# Editing a nanobody against a SWIM-type domain-containing protein

The target was a SWIM-type domain-containing protein from Gammaproteobacteria.

Target sequence: MDEREYQQAREQLNQCPCTFEKAVLSSRCGCVHFQRLNIAEREAAACRSPIAQVRCTQLLHYFYKNAQFALKLSHLSQQLAHAKAMKLQCGGLTGLQAVLQSPQSVKPQVENIDGLITQALNTFDNLEQFPYQKIVKFINHYQVRSK

Starting nanobody, numbered sequentially along the chain: QVQLQESGGGLVMTGGSLRLSCAVSGRTLDNLFMAWFRQAPGKEREFVSGMLWDGSRTYSADSVKDRFTISRDKTKNTVYLQMNSLKPEDTAVYYCAAINPLRATSSDLEDAVKYWGQGTQVTVSS

This is the structural model for those sequences.
Amino acid sequence: MDEREYQQAREQLNQCPCTFEKAVLSSRCGCVHFQRLNIAEREAAACRSPIAQVRCTQLLHYFYKNAQFALKLSHLSQQLAHAKAMKLQCGGLTGLQAVLQSPQSVKPQVENIDGLITQALNTFDNLEQFPYQKIVKFINHYQVRSK
Amino acid sequence: QVQLQESGGGLVMTGGSLRLSCAVSGRTLDNLFMAWFRQAPGKEREFVSGMLWDGSRTYSADSVKDRFTISRDKTKNTVYLQMNSLKPEDTAVYYCAAINPLRATSSDLEDAVKYWGQGTQVTVSS
Repeated sequence: MDEREYQQAREQLNQCPCTFEKAVLSSRCGCVHFQRLNIAEREAAACRSPIAQVRCTQLLHYFYKNAQFALKLSHLSQQLAHAKAMKLQCGGLTGLQAVLQSPQSVKPQVENIDGLITQALNTFDNLEQFPYQKIVKFINHYQVRSK
Repeated sequence: QVQLQESGGGLVMTGGSLRLSCAVSGRTLDNLFMAWFRQAPGKEREFVSGMLWDGSRTYSADSVKDRFTISRDKTKNTVYLQMNSLKPEDTAVYYCAAINPLRATSSDLEDAVKYWGQGTQVTVSS
């Protein structure tokens, strides 16, 4: 199967792709809507909720927008390097969780991305008002090479 | 504030086609997710097909994926469901629904619906 045929199969078989695919496939984060797919022996992440997927996509856009300077994002932004994509996805979600926690009750991992976003929306009212200046610190310092 | 009116339902023979329409009145919102649900007698209401109003993404239940197509006409503020190769198990009341995903407090599709139409009956006979 050539690469064009694979991309067509992926689009047909995965109508609702998980926006945080690198975070969930690497087991760095979890989500109640995550569904693992195998397409021509390659793994893909699907989302069981189109509503959650729209929220996640807009959130990742805000992570990207606010992290452009800190990550020195290039003009070749159609496909991010793996390390920068991991920082945006995993670091962004970790940062969002950290700003919602007190120092005394820190959770080590994001166990449910959808639940986290819902909690953040209840706390900050809308995606634009999330504290991205604090979150970007976690994006920038996220350790990609982890076990 | 947003009103949804379905039309196009009726009686059709197995293998036939119908096109449902959902007229959207009130303010147009570029961030709406428009969806069709259906409910057969004695069964739970289920998602059929949906799309973002900007046309960027469509989604269909596996049972109708190859037979039903959702689309919209921005000039008429109308969402369509083209139903082909109809089967008796497609018999149901079909509902148009609208969701604002960025304002929804639930990520479950049916729970997130803010506006429902009144429904239109589709009956598929052998």

All structures and binding effects here were computed, so none should be taken as an experimental finding.

## The CDR2 loop

Mutant L52F+Y59N, written L52->F + Y59->N, was predicted to lower affinity sharply. In the starting binder's CDR2, L52 lay against the target's V54, and Y59 against its C16 and P50. The mutant could not be placed on the target with confidence. Either the bulkier residue at 52 or the missing ring at 59 might have been responsible, and we kept the starting binder as the working design.

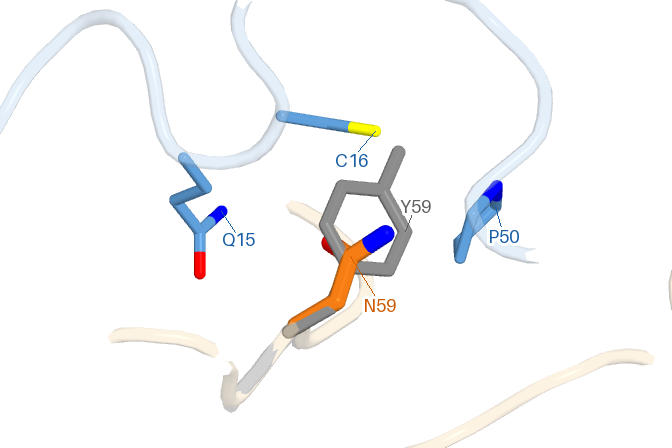
Y59->N near the target's Q15, C16 and P50, with the mutant overlaid on the earlier pose (old side chain gray, new one orange, target residues blue). Only one of the repeated predictions is pictured each time, with dashes for its possible hydrogen bonds; only those that persist from model to model count as bonds in the text.

Next came R57->V + Y59->F, whose predicted binding was on par with the working design's. The binder's R57 had rested on the target's P17, whereas valine only grazed P50 and Q53. Phenylalanine kept tyrosine's contacts with the target's C16 and P50 and added Q15. This suggested that the hydroxyl was dispensable, at least in this pairing. Neither edit was adopted.

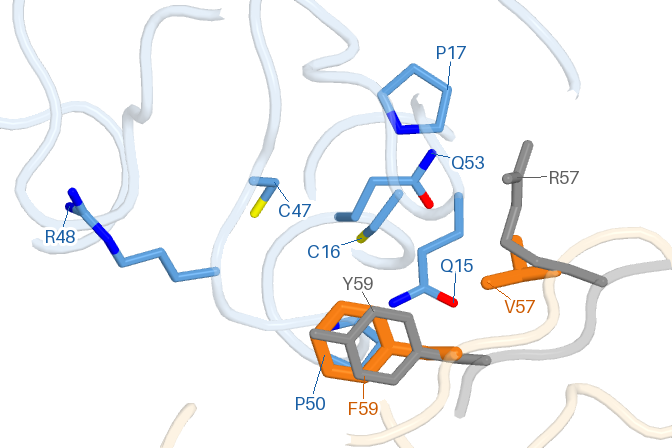
R57->V + Y59->F beside the target's Q15, C16, P17, P50 and Q53.

## The middle of CDR3

The binder bearing S106->R was expected to engage the target far less tightly than the working design. This CDR3 serine had only brushed the target's I51, yet arginine left no reliable pose. A long, charged side chain may have been hard to accommodate there, and the serine stayed.

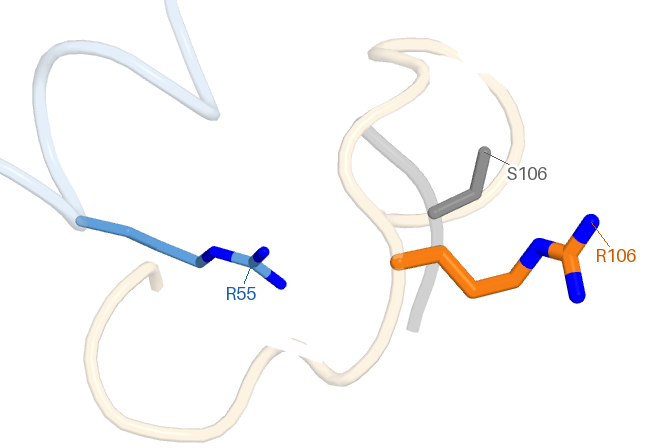
S106->R and the target's R55.

In the R103->T mutant, the modelled interaction was strengthened. The binder's R103 had found no lasting partner, while threonine settled against the target's N126. Next door, the binder's L102 gained a backbone-to-backbone hydrogen bond with the target's L127 and a contact with E128, and in CDR2, Y59 reached the target's V54. The compact, branched threonine plausibly let CDR3 lie closer to the target. This became the working design.

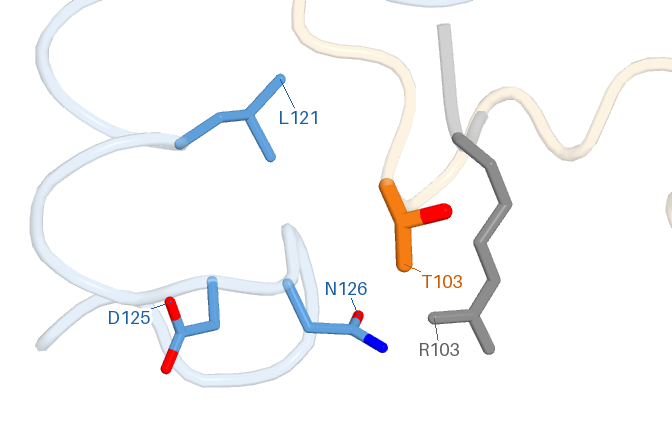
R103->T near the target's L121, D125 and N126.

## The surface around the target's P50 and V54

Carrying Y59->L, the binder was predicted to fall far short of the working design. Its tyrosine now covered the target's C16, P50 and V54 and hydrogen-bonded to Q53. With leucine, no dependable pose emerged. Hydrophobicity alone seemed insufficient, perhaps because a branched chain could not reproduce the ring's flat face. We set the edit aside.

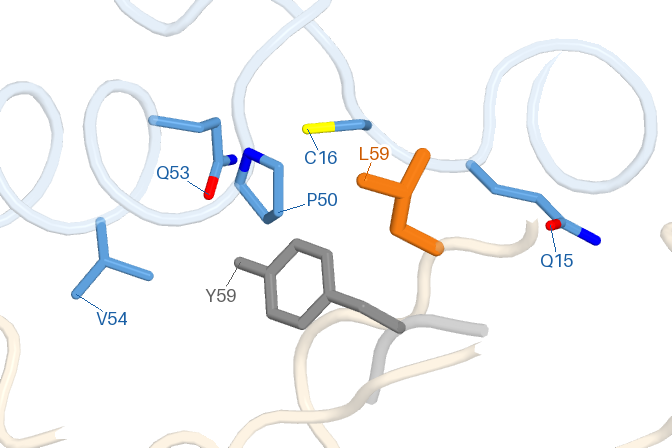
Y59->L among the target's Q15, C16, P50, Q53 and V54.

Mutant F33->R was predicted to be strongly affinity-lowering. The binder's F33, in CDR1, had leaned on the target's V54, and with arginine the complex could not be modelled confidently. A charge was probably a poor match for this nonpolar patch of helix, so F33 remained.

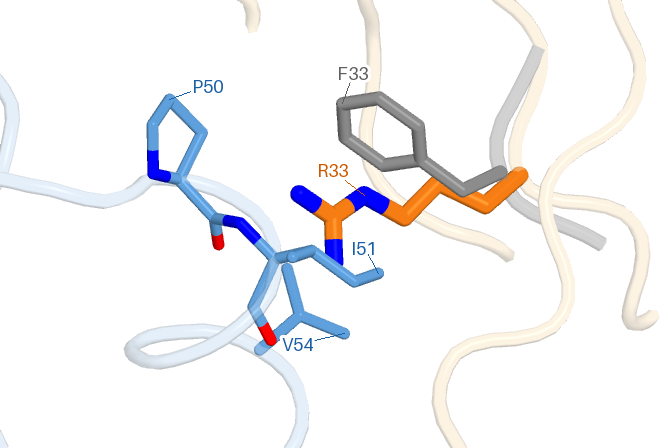
F33->R near the target's P50, I51 and V54, with the mutant overlaid on the earlier pose.

For Y59->R, computed binding was much weaker than that of the working design. Of tyrosine's partners on the target, arginine retained only P50. The disturbance spread: the binder's F33 moved from the target's V54 to P50, R57 left the target's P17, and L102 left its E128. A flexible, charged chain apparently could not stand in for the ring, and the edit was dropped.

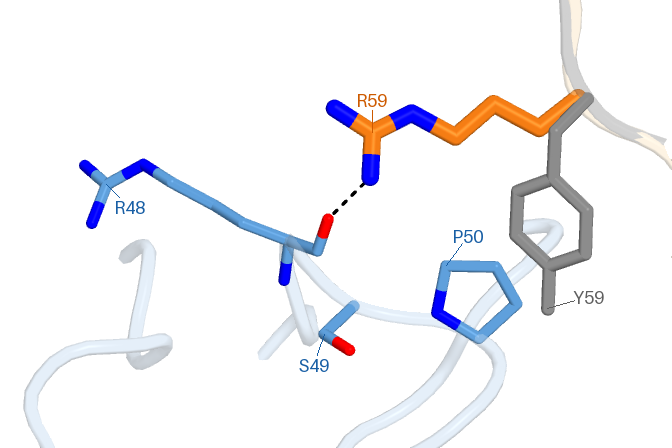
Y59->R beside the target's R48, S49 and P50, with the earlier binder overlaid on the new pose.

## CDR3 and the neighbouring loops

The binder bearing F33->L + S107->N was predicted to hold the target about as tightly as the working design. Leucine gave up the target's V54 and just skimmed P50. In CDR3, S107 had hydrogen-bonded to the target's H33 and D114, made a backbone hydrogen bond with S49 and touched A52. Asparagine kept the bonds to H33 and D114, added one to R55, and merely rested against S49.

Elsewhere, the binder's S60, P101 and L102 picked up the target's Q15, I51 and R55, respectively. However, Y59 lost the target's Q53 and V54, and L102 lost its backbone bond to L127. Gains and losses may have cancelled, and we carried neither edit forward.

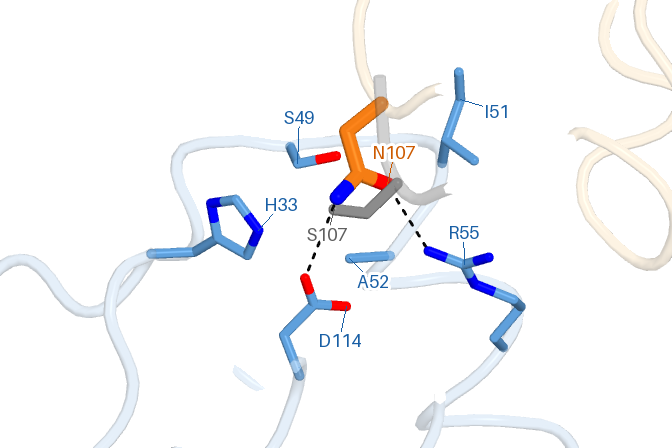
S107->N among the target's H33, S49, I51, A52, R55 and D114.

In the S106->G mutant, the predicted interaction was greatly weakened. Serine and glycine both made only glancing contact with the target's I51 and R55, and the binder's neighbouring S107 simply traded packing on the target's A52 for H33. These contacts did not explain so large a drop. Since both arginine and glycine had fared badly, serine perhaps helped to shape the loop. It was retained.

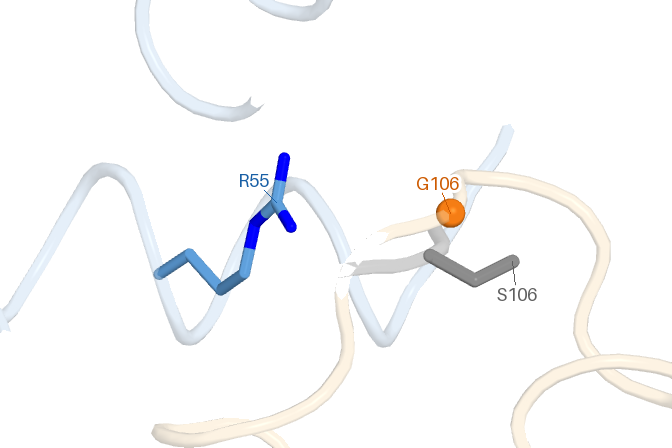
S106->G and the target's R55.

With Y59->V + T105->S, the binder underperformed the working design in predicted binding. Valine reached only the target's P50. The binder's T105 had lightly touched the target's R55, T118, L121 and N122, whereas serine brushed T118 alone. Meanwhile, the binder's L102 lost its hold on the target's L127, F33 shifted from V54 to P50, and P101 gained I51. The decline fitted a need for a ring at 59, but could not be assigned to one edit. Both were discarded.

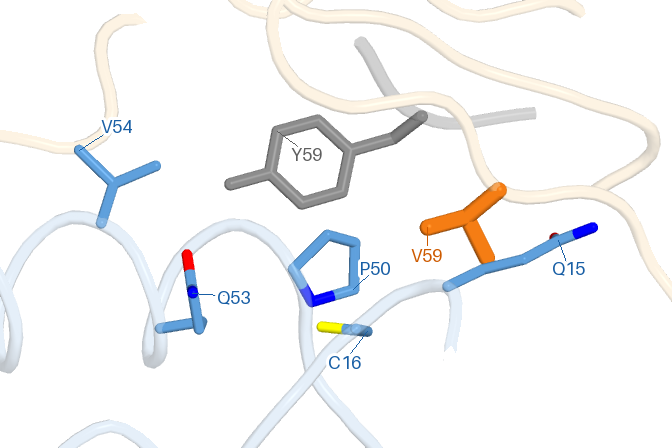
Y59->V near the target's Q15, C16, P50, Q53 and V54.

Mutant P101->I was predicted to enhance affinity. At this CDR3 position, proline and isoleucine both sat against the target's V54, so no new partner accounted for the gain. Isoleucine may have fitted the nonpolar surface more snugly, or relaxed a backbone that proline had constrained. It joined R103->T in the working design.

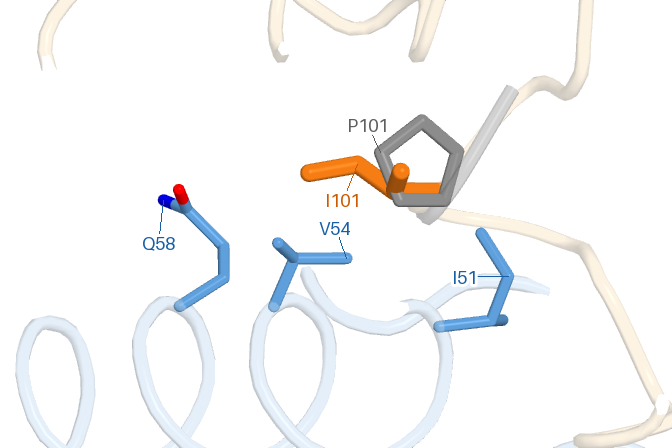
P101->I beside the target's I51, V54 and Q58.

For S56->D + L109->P, modelled binding was stronger than that of the working design. Neither serine nor aspartate at 56, in CDR2, made a persistent contact with the target. In CDR3, L109 had touched the target's P50 and I51, and proline kept only I51. However, the binder's T105 gained a backbone hydrogen bond to the target's T118. Proline might have steadied the loop, although the two edits were never separated. Both entered the working design.

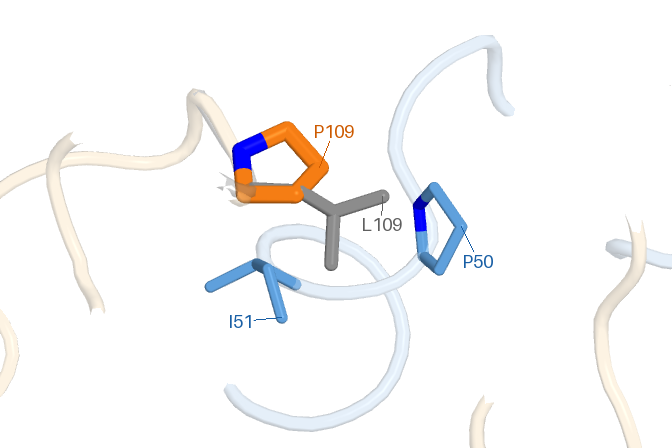
L109->P next to the target's P50 and I51.

The binder bearing L102->I was expected to engage the target about as tightly as the working design. Like leucine, isoleucine lay against the target's L127 and E128 and kept the main-chain hydrogen bond with L127. That bond needed no particular side chain, which probably helped make the swap neutral. We stayed with leucine.

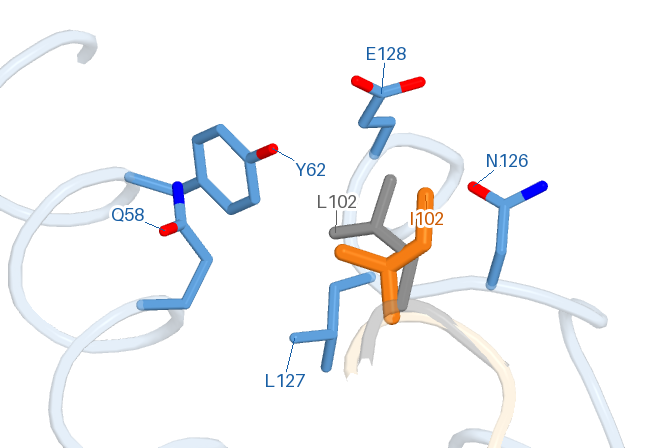
L102->I near the target's Q58, Y62, N126, L127 and E128.

## The flanks of the target's P50 helix

In the Y59->Q + S107->Y mutant, the computed interaction was severely weakened. The binder's Y59 had spanned the target's C16, P50, Q53 and V54, while S107 had hydrogen-bonded to its H33, S49 and D114. No trustworthy pose remained. Removing a ring from one site and pushing one into a compact polar site were both plausible causes, and neither edit was kept.

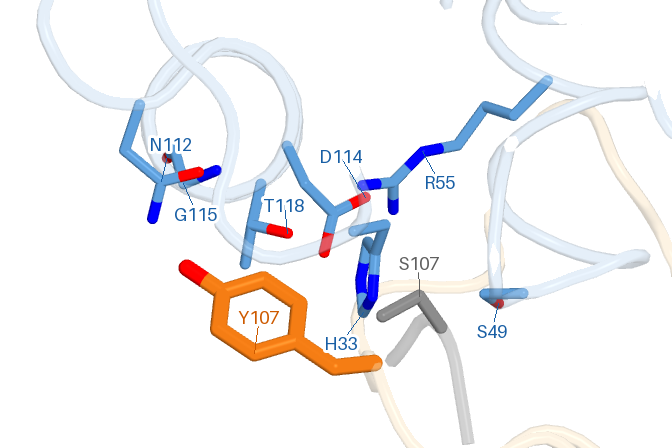
S107->Y among the target's H33, S49, R55, D114 and T118.

Carrying Y59->H, the binder roughly matched the working design in predicted binding. Histidine held on to the target's C16 and P50, but lost V54 and Q53, including the hydrogen bond. Together with the earlier phenylalanine, this suggested that a flat ring over C16 and P50 mattered more than that bond. With nothing gained, tyrosine stayed.

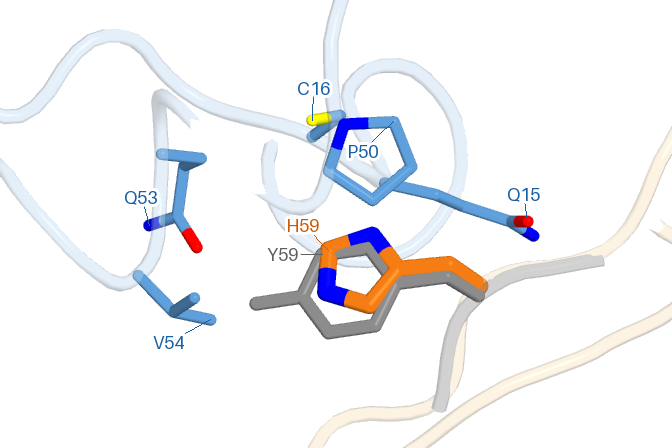
Y59->H near the target's Q15, C16, P50, Q53 and V54.

Mutant L102->M was predicted to preserve affinity. Methionine maintained leucine's contacts with the target's L127 and E128, backbone bond included, and stretched to Q58 and Y62. The extra reach brought no clear benefit, possibly because the more flexible chain cost more to immobilize. The working design was unchanged.

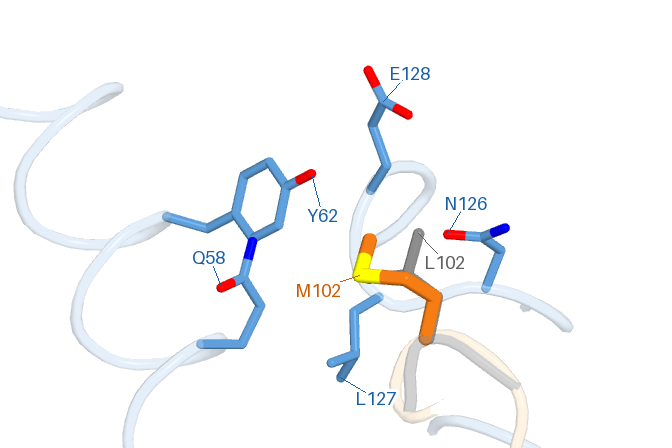
L102->M among the target's Q58, Y62, N126, L127 and E128.

For S106->Y + A112->F, predicted binding was far weaker than that of the working design. Both CDR3 positions had been at the fringe of contact. Now tyrosine pressed on the target's I51 and R55 and hydrogen-bonded to the backbone of A52, while phenylalanine met I51. But the binder's T103 lost the target's N126, and T105 and S107 lost their hydrogen bonds to its T118 and H33, respectively. The added bulk may have displaced the loop, though neither edit could be blamed alone. Both were left out.

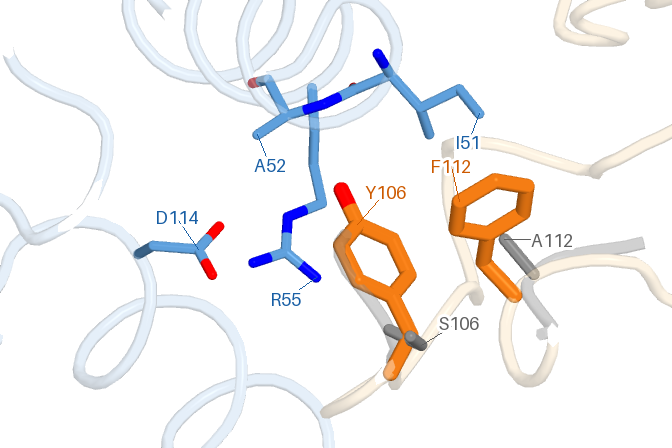
S106->Y + A112->F beside the target's I51, A52, R55 and D114.

## The whole interface

The best design overall carried S56->D + P101->I + R103->T + L109->P. It was predicted to bind far better than the starting nanobody, with a confidently modelled interface.

Final sequence: QVQLQESGGGLVMTGGSLRLSCAVSGRTLDNLFMAWFRQAPGKEREFVSGMLWDGDRTYSADSVKDRFTISRDKTKNTVYLQMNSLKPEDTAVYYCAAINILTATSSDPEDAVKYWGQGTQVTVSS

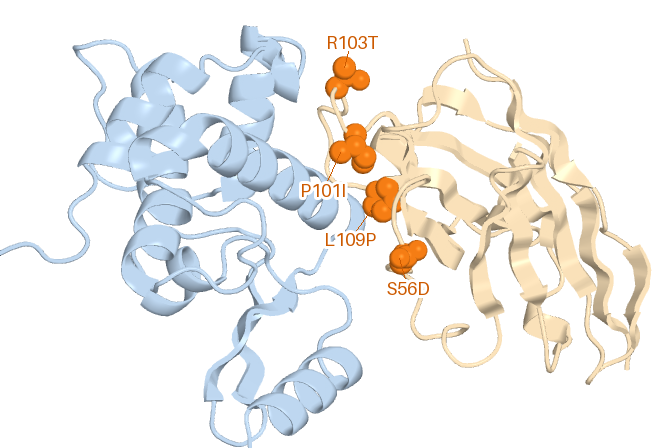
The final complex, with the target pale blue, the binder pale orange and the side chains that differ from the start as orange spheres.

So what did this target want? The predictions favored nonpolar cover for its I51 and V54, supplied by the binder's F33, L52, I99, I101 and P109. Over the target's C16 and P50, they favored an aromatic ring at binder position 59: tyrosine, histidine or, in a paired edit, phenylalanine.

Along CDR3, they favored a medium-sized hydrophobic residue at 102, against the target's L127 and E128, and threonine over arginine at 103, beside its N126. Backbone hydrogen bonds tied binder residues 102, 104 and 105 to the target's L127, R55 and T118, respectively. Position 107 suited a small polar side chain that could bond to the target's H33 and D114, and 106 was best left as serine despite its faint contacts.

The changes to avoid, according to the predictions, were arginine at binder position 33, a nonaromatic residue at 59, glycine or arginine at 106, and probably bulky rings at 106 or 107. New contacts did not make up for disturbing the ones that held CDR3 in place.